# Editing a nanobody against a fungal profilin

The target was profilin from Sordariomycetes, a member of a family of small actin-binding proteins. The modelled site combined its N-terminal segment, nearby strands and loops, and its C-terminal helix and tail. The binder was a 119-residue nanobody.

Target sequence: MSLVASGNVDKGAIISAAGDSAWATTSGFTISAPEMKNIADIVNGTQAAIDKAHAEGIHVAGERFVVARIDEGNIYGRQGRSGVVISKSKQAILVGHHNETQQPGNTTKTVEGLKDYLVGQGY

Starting nanobody: QVQLQESGGGLVQAGGSLRLSCAASGSISSFNIMGWYRQAPGKLRELVAAINGDGSTDYADSVKGRFTISRDNAKNTVYLQMNSLKAEDTAVYYCNALDFADLDLHPYWGQGTQVTVSS

Predicted starting complex, target first:
């Protein structure tokens, strides 16, 4: 199971569910500590973080994305024709970015597919 | 090609203790999540304990306070200390590890070790 080798994610990261460490990232896609904390707060259901994300967007690896949708454990963000899909399991938060040549629906299936595997394992 | 090998299972009286070991044939420092699972006859395999690369742990409610997961990166070994054992802890115990290198998920499983708790 691969995020980038799928062809549906050009940049990505896997971070701890608490938002306190990056386990893997693509080169040049560094998610800062404040960004990881904010992402974790949103996907873990902190209402103030969710409200702020809807009002102001989110930052991922130094880039701002307008929030298209937040639902239970997921964030879908847009920056022009590119975007980001974020999905959590109990142990991990998966971040997949797509460029303008990639289809957002396929990026979603890829990121959520890896999340579903972790959930099925109890992670 | 990392391989995981469990040991330390056996027969033990209720109230007793066992320590399971999961030895890796290579470095475990890159494993982001490691876990112990168990499967009793006629039941689904369930996660018992998990430990991530920064040392954070999680436990099934049925074992909290009795079981402790730990890892020793220098020995490439993960442990499950099982105290105050009960008959319902009888199962085959499996070690699992996940590596997310290059954003590609690589799961590894041991073959299992039997734990039998007699009353």
């Amino acid at each position: 199971m691969s995020l980038v080798a799928s062809g549906n994610v050009d940049k990505g990261a896997i971070i701890s569910a608490a938002g306190d460490s990056a386990w893997a990232t693509t080169s040049g896609f560094t998610i800062s500590a404040p960004e990881m904390k904010n992402i974790a707060d949103i996907v873990n259901g902190t209402q103030a973080a969710i409200d702020k994300a809807h009002a102001e967007g989110i930052h991922v690896a130094g880039e701002r994305f307008v929030v298209a949708r937040i639902d239970e454990g997921n964030i879908y963000g847009r920056q022009g024709r590119s975007g980001v899909v974020i999905s959590k399991s109990k142990q991990a938060i998966l971040v997949g970015h797509h460029n303008e040549t990639q289809q957002p629906g396929n990026t979603t299936k890829t990121v959520e597919g890896l999340k579903d595997y972790l959930v099925g394992q109890g992670y | 090609q990392v391989q995981l090998q469990e040991s330390g299972g056996g027969l033990v009286q209720a109230g007793g203790s066992l320590r399971l070991s999961c030895a890796a044939s290579g470095s475990i420092s890159s494993f982001n999540i490691m876990g112990w699972y168990r499967q009793a006859p006629g039941k689904l395999r369930e996660l018992v304990a998990a430990i991530n690369g920064d040392g954070s742990t999680d436990y099934a409610d049925s074992v909290k306070g009795r079981f402790t997961i730990s890892r020793d990166n220098a020995k490439n070994t993960v442990y499950l200390q099982m105290n105050s054992l009960k008959a319902e802890d009888t199962a085959v115990y499996y070690c699992n590890a996940l590596d997310f290198a290059d954003l590609d998920l690589h799961p590894y499983w041991g073959q299992g070790t039997q734990v039998t708790v007699s009353s």

Numbering is sequential along each chain and follows no antibody scheme. All structures and outcomes here were computed, so each verdict reflects a predicted interface rather than an experiment.

In the starting model, target Y123 lay among binder I33, G35, Y37, L47, A50, N96 and L98, while target W23 met binder N32, I33, N52 and F100. CDR3 also formed backbone hydrogen bonds with the target's N-terminus. Each round was built on the working design, meaning the best so far, and compared with it.

## Round 1: P107N

P107N, in CDR3, improved predicted binding and was kept. The proline had only grazed target Y117, whereas asparagine hydrogen-bonded to Y117 and Q121 on the target's C-terminal helix. An amide can both donate and accept hydrogen bonds, which probably suited these polar groups better than proline's hydrocarbon ring.

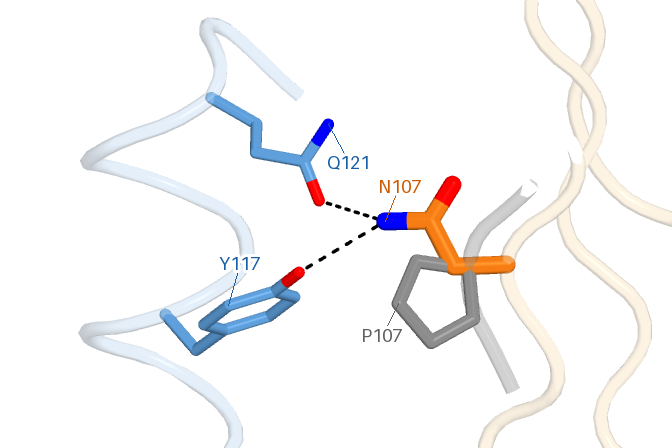
P107N beside target Y117 and Q121, with the old side chain gray, the new one orange and target residues blue. Here and below, any dashes link polar atoms that lie close in one sampled model; only those that persist from model to model count as bonds in the text.

## Round 2: S56R

With S56R in CDR2, predicted binding was essentially unchanged, so the working design retained serine. That serine had no consistent partner, while the longer arginine reached target A18 and formed a salt bridge with target D20. Pairing charges means shedding some of their surrounding water, which may have offset the gain in this setting.

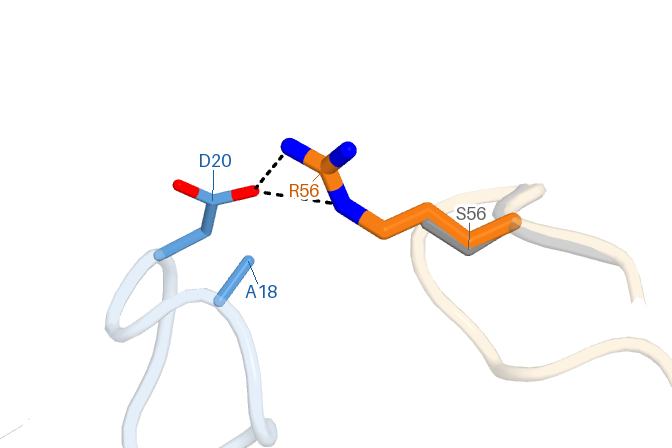
S56R with target A18 and D20.

## Round 3: G53I

G53I, also in CDR2, came out far behind in the prediction and was dropped. The glycine had made no regular contact with the target, and the variant could not be placed reliably, so contacts do not explain the loss. A branched side chain restricts the backbone far more than glycine does, and might have altered the loop in this particular sequence.

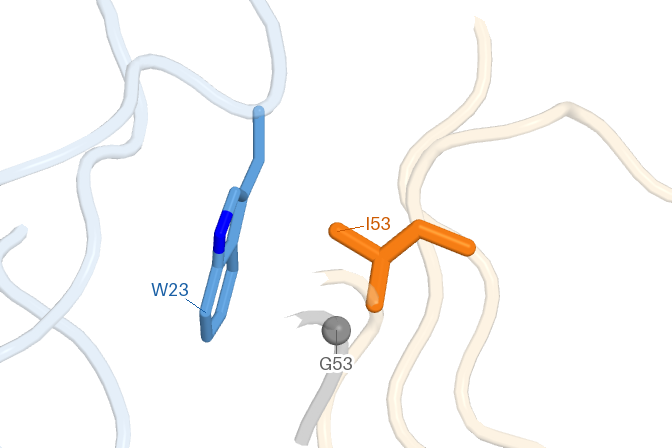
G53I with target W23.

## Round 4: L98I

The CDR3 edit L98I outperformed the working design in silico and was carried forward with P107N. Both isomers rested against target Y123, but new packing appeared elsewhere, between binder Y37 and target Q121 and between binder L105 and target L118. Moving the branch point plausibly let the surrounding residues settle against the helix while preserving the hydrophobic contact.

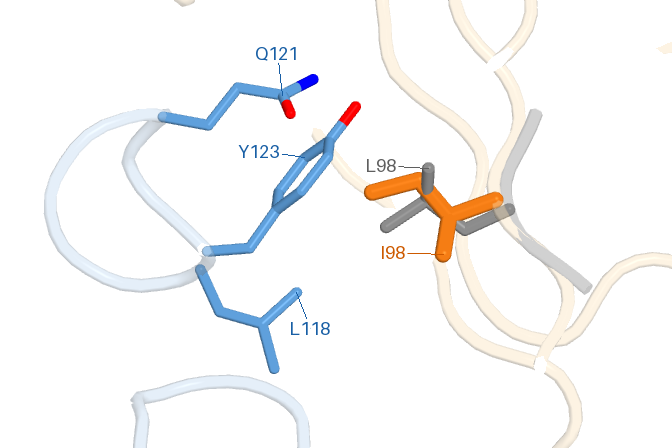
L98I with target L118, Q121 and Y123.

## Round 5: D58A + F100W

D58A + F100W sharply reduced predicted binding and was discarded. In CDR2, alanine gave up the salt bridge to target K90 and merely brushed target Q91. In CDR3, tryptophan retained phenylalanine's contacts with target I14 and W23 but lost L118, and binder L103 lost target T25. The missing charge, the larger ring or both could have been responsible.

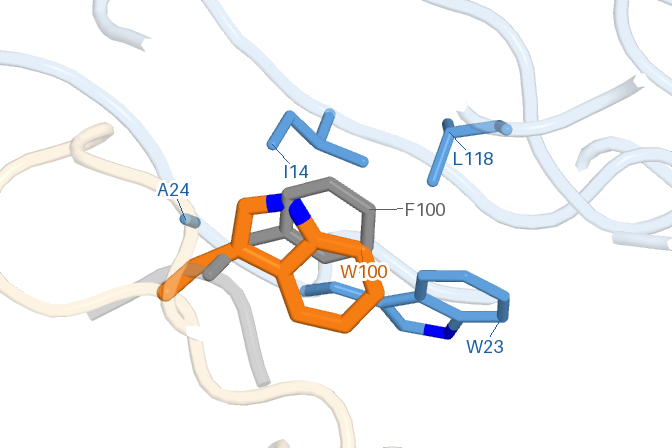
F100W with target I14, W23, A24 and L118.

## Round 6: D58P + L105K

D58P + L105K underperformed badly in silico and was not kept. Proline removed the CDR2 salt bridge to target K90. In CDR3, L105 had lain against target L114, Y117 and L118, with a backbone hydrogen bond to target M1. Lysine kept only packing with M1 and Y117, and the nanobody sat differently overall. A charge probably suited that hydrophobic helix face poorly, though the proline's effect cannot be separated out.

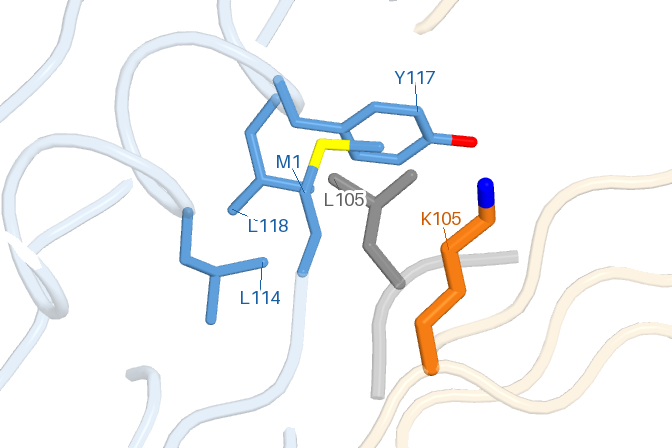
L105K with target M1, L114, Y117 and L118.

## Round 7: L103Y

Predicted binding was reduced by L103Y in CDR3, so leucine stayed. Tyrosine preserved the backbone hydrogen bond to target L3, reached target V4 and added hydrogen bonds to the backbone of target T25 and T26. However, it lost leucine's packing against target L3, G12, A13 and I14. The aliphatic fit against the strand was apparently worth more than the added polar contacts.

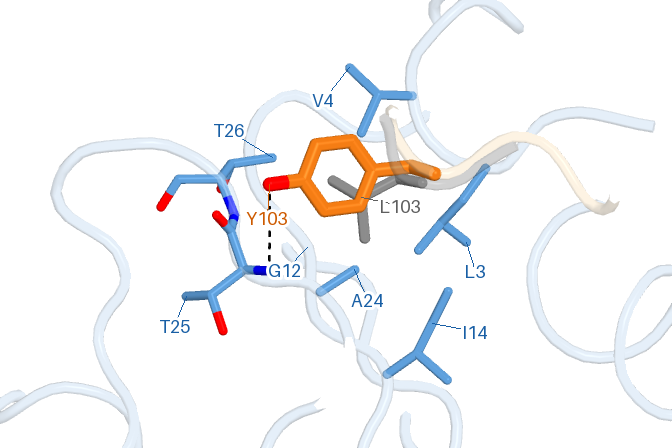
L103Y with target L3, V4, G12, I14, A24, T25 and T26.

## Round 8: G53F + F100D

G53F + F100D fell far behind in the prediction and was set aside. Binder G53 had skimmed target W23, and binder F100 had covered target I14, W23 and L118. The variant gave no dependable binding geometry to compare. Putting aspartate against that nonpolar patch should be costly, but the new phenylalanine in CDR2 may also have contributed.

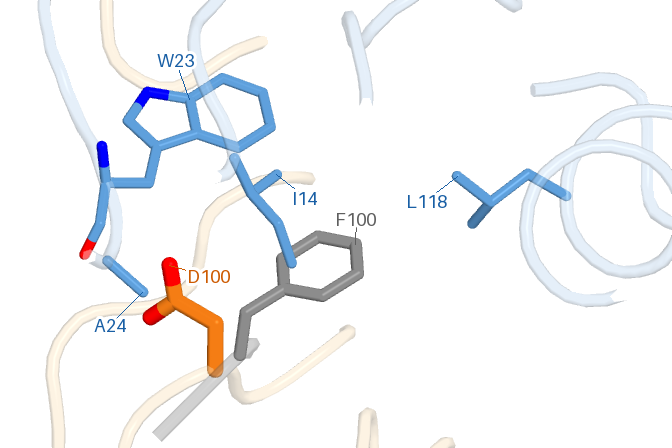
F100D overlaid on the earlier design's pose, with target I14, W23, A24 and L118.

## Round 9: N52Q + G53S

The CDR2 pair N52Q + G53S greatly reduced predicted binding, and neither edit was retained. Glutamine kept asparagine's contact with target W23 and added a hydrogen bond to target Q91, while serine lost glycine's faint touch on W23. Binder F31 replaced N32 against that tryptophan, and binder I98 reached target L118. Hydrogen bonds from binder G35 to target Y123 and from binder Y37 to target Q121 disappeared, suggesting that these modest enlargements disturbed the hold on the target's C-terminus.

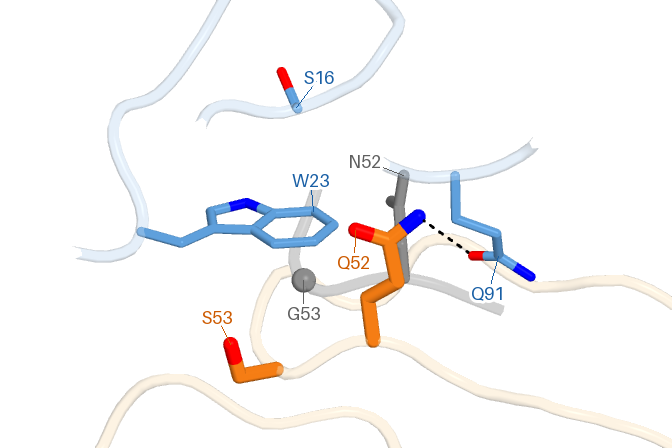
N52Q + G53S with target S16, W23 and Q91.

## Round 10: D54E

D54E in CDR2 finished about level in the prediction, and the working design stood. Aspartate had hydrogen-bonded to target S16 and S21. Glutamate bonded to target S21 and W23 and leaned against D20 and S21. Both acids sat near the negative charge of target D20, so the edit seems to have exchanged comparable contacts without relieving any repulsion.

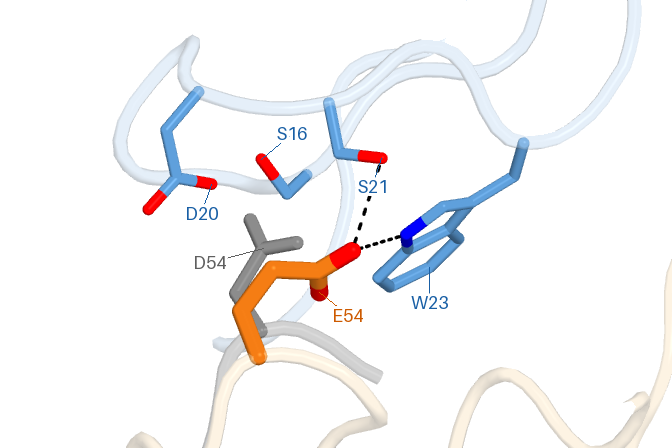
D54E with target S16, D20, S21 and W23.

## Round 11: D54G + N107D

D54G + N107D underperformed in silico and was dropped. Glycine removed the like charge near target D20, but also CDR2's hydrogen bonds to target S16 and S21. In CDR3, D107 still bonded to target Y117 but no longer to Q121, and binder Y37 and N96 each lost a hydrogen bond to that glutamine too. Aspartate lacks asparagine's donor group, which may have unsettled this network, although either edit could account for the result.

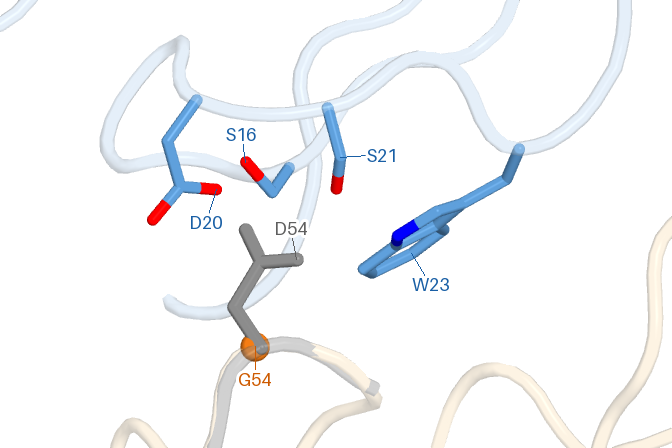
D54G with target S16, D20, S21 and W23.

## Round 12: N96L

N96L, at the base of CDR3, came out far behind in the prediction and was rejected. Asparagine had hydrogen-bonded to target Q121 and Y123, whereas leucine offered only nonpolar contact with Y123. In the binder framework, Y37 lost a hydrogen bond to target Q121, and both Y37 and L47 stopped packing against target Y123. As a lone edit, this suggests that the amide helped position the target's tail.

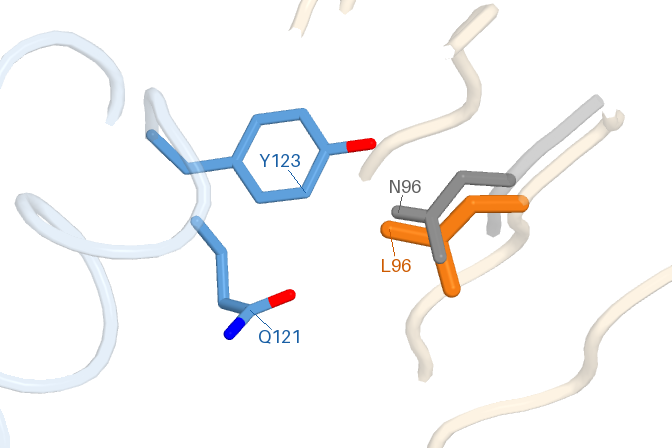
N96L with target Q121 and Y123.

## Round 13: I33Y + I98V

Predicted binding was greatly reduced with I33Y + I98V, so both isoleucines stayed. I33 in CDR1 had spanned target W23, Q91 and Y123, and I98 in CDR3 had also touched Y123. The variant's placement was too uncertain to read new contacts. Tyrosine might have crowded the interface, or valine might have left a gap, but neither was tested alone.

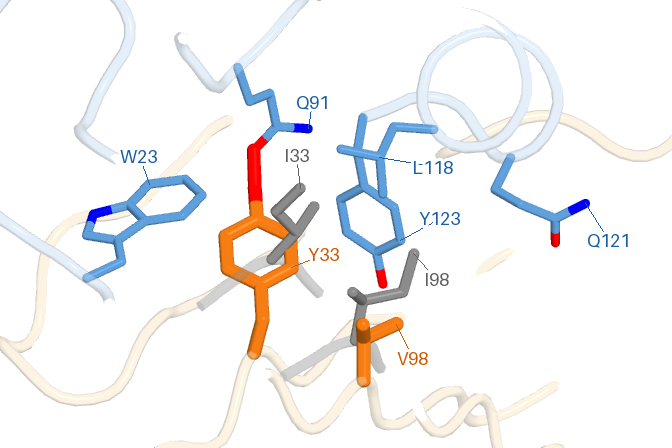
I33Y + I98V with target W23, Q91, L118, Q121 and Y123.

## Round 14: G53I + S56R

G53I + S56R came out ahead in the prediction, and both CDR2 edits joined the working design. Isoleucine lay against target W23, which glycine had hardly reached. Arginine exchanged serine's glancing contact with target Q91 for packing against target A18 and a salt bridge to D20. Binder D54 also switched a hydrogen bond from target S16 to W23.

Separately, G53I had fared far worse and S56R had made little difference. Perhaps the salt bridge held the loop where isoleucine could use the tryptophan's flat, nonpolar surface. However, L98I had been adopted since those rounds, so the changed background could also have mattered.

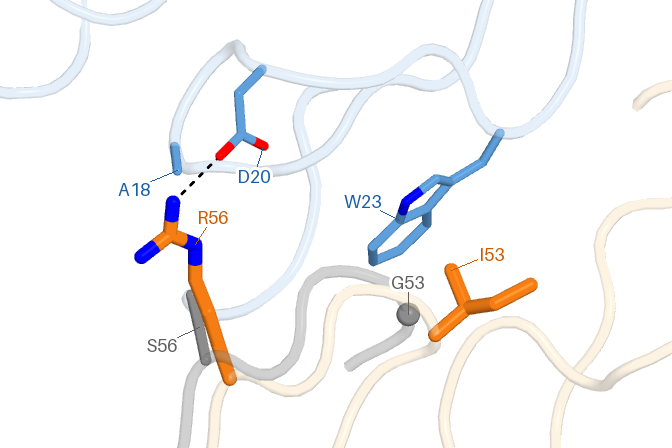
G53I + S56R with target A18, D20 and W23.

## Round 15: D54T + I98Y

D54T + I98Y underperformed by a wide margin in silico and was discarded. In CDR2, threonine lost aspartate's hydrogen bonds to target S21 and W23. In CDR3, tyrosine kept the contact with target Y123, reached target Y117 and L118, and hydrogen-bonded to Y117. Meanwhile, binder Y37 lost hydrogen bonds to target Q121 and Y123, and binder N96 lost its bond to Q121. The large ring may have gained its contacts by displacing those of its neighbours.

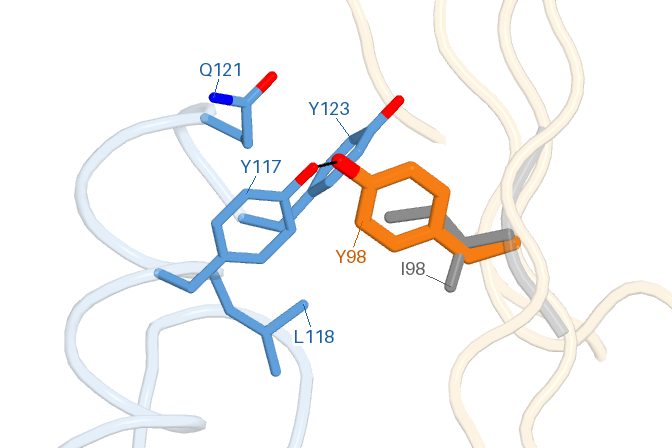
I98Y with target Y117, L118, Q121 and Y123.

## Round 16: N32Y + F100Y

N32Y + F100Y strongly reduced predicted binding and was not adopted. In CDR1, Y32 stayed against target W23 and added a hydrogen bond to its backbone. In CDR3, Y100 held target I14 and L118 but lost W23. Binder R56, L103 and L105 lost packing with target A18, T25 and L118 respectively, though L105 gained some with target M1. A hydroxyl at position 100 may have fitted the nonpolar patch poorly, or the bulk at 32 may have shifted the interface.

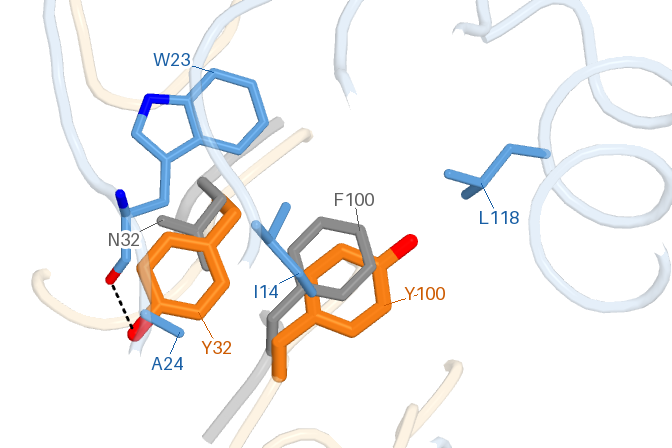
N32Y + F100Y with target I14, W23, A24 and L118.

## The resulting design: G53I + S56R + L98I + P107N

The best design overall was the one from round 14. It came out far ahead of the starting nanobody in the prediction, with a confidently modelled interface.

Final nanobody: QVQLQESGGGLVQAGGSLRLSCAASGSISSFNIMGWYRQAPGKLRELVAAINIDGRTDYADSVKGRFTISRDNAKNTVYLQMNSLKAEDTAVYYCNAIDFADLDLHNYWGQGTQVTVSS

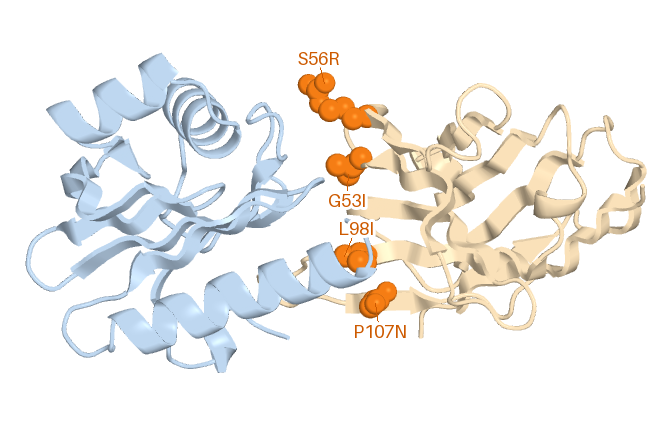
The whole final complex, with the target pale blue, the binder pale orange and side chains that differ from the start as orange spheres.

## What this target wants from a binder

At the target's C-terminus, the predictions favor hydrogen bonds supported by compact hydrophobic side chains. Binder Y37 and N96 bonded to target Q121 and Y123, and binder N107 to target Y117 and Q121, while binder I33, L47, A50 and I98 surrounded the terminal tyrosine. Single edits supported asparagine at 96 and 107, and isoleucine over leucine at 98.

Across the target's strands and helix face, they favor nonpolar CDR3 residues: phenylalanine at 100 and leucine at 103 and 105. The evidence for 100 and 105 came only from paired edits, as did that for keeping binder D58 opposite target K90. Around target D20 and W23, they favor binder I53 together with R56, and either acid was tolerated at 54 when compared.

The predictions argue against leucine at binder position 96 and tyrosine at 103. Less directly, they discourage charges at 100 or 105 and larger aromatic side chains at 32, 33, 98 or 100. Several losing variants gained contacts locally while giving up others, so a new contact is best judged alongside what happens to the network around target Q121 and Y123.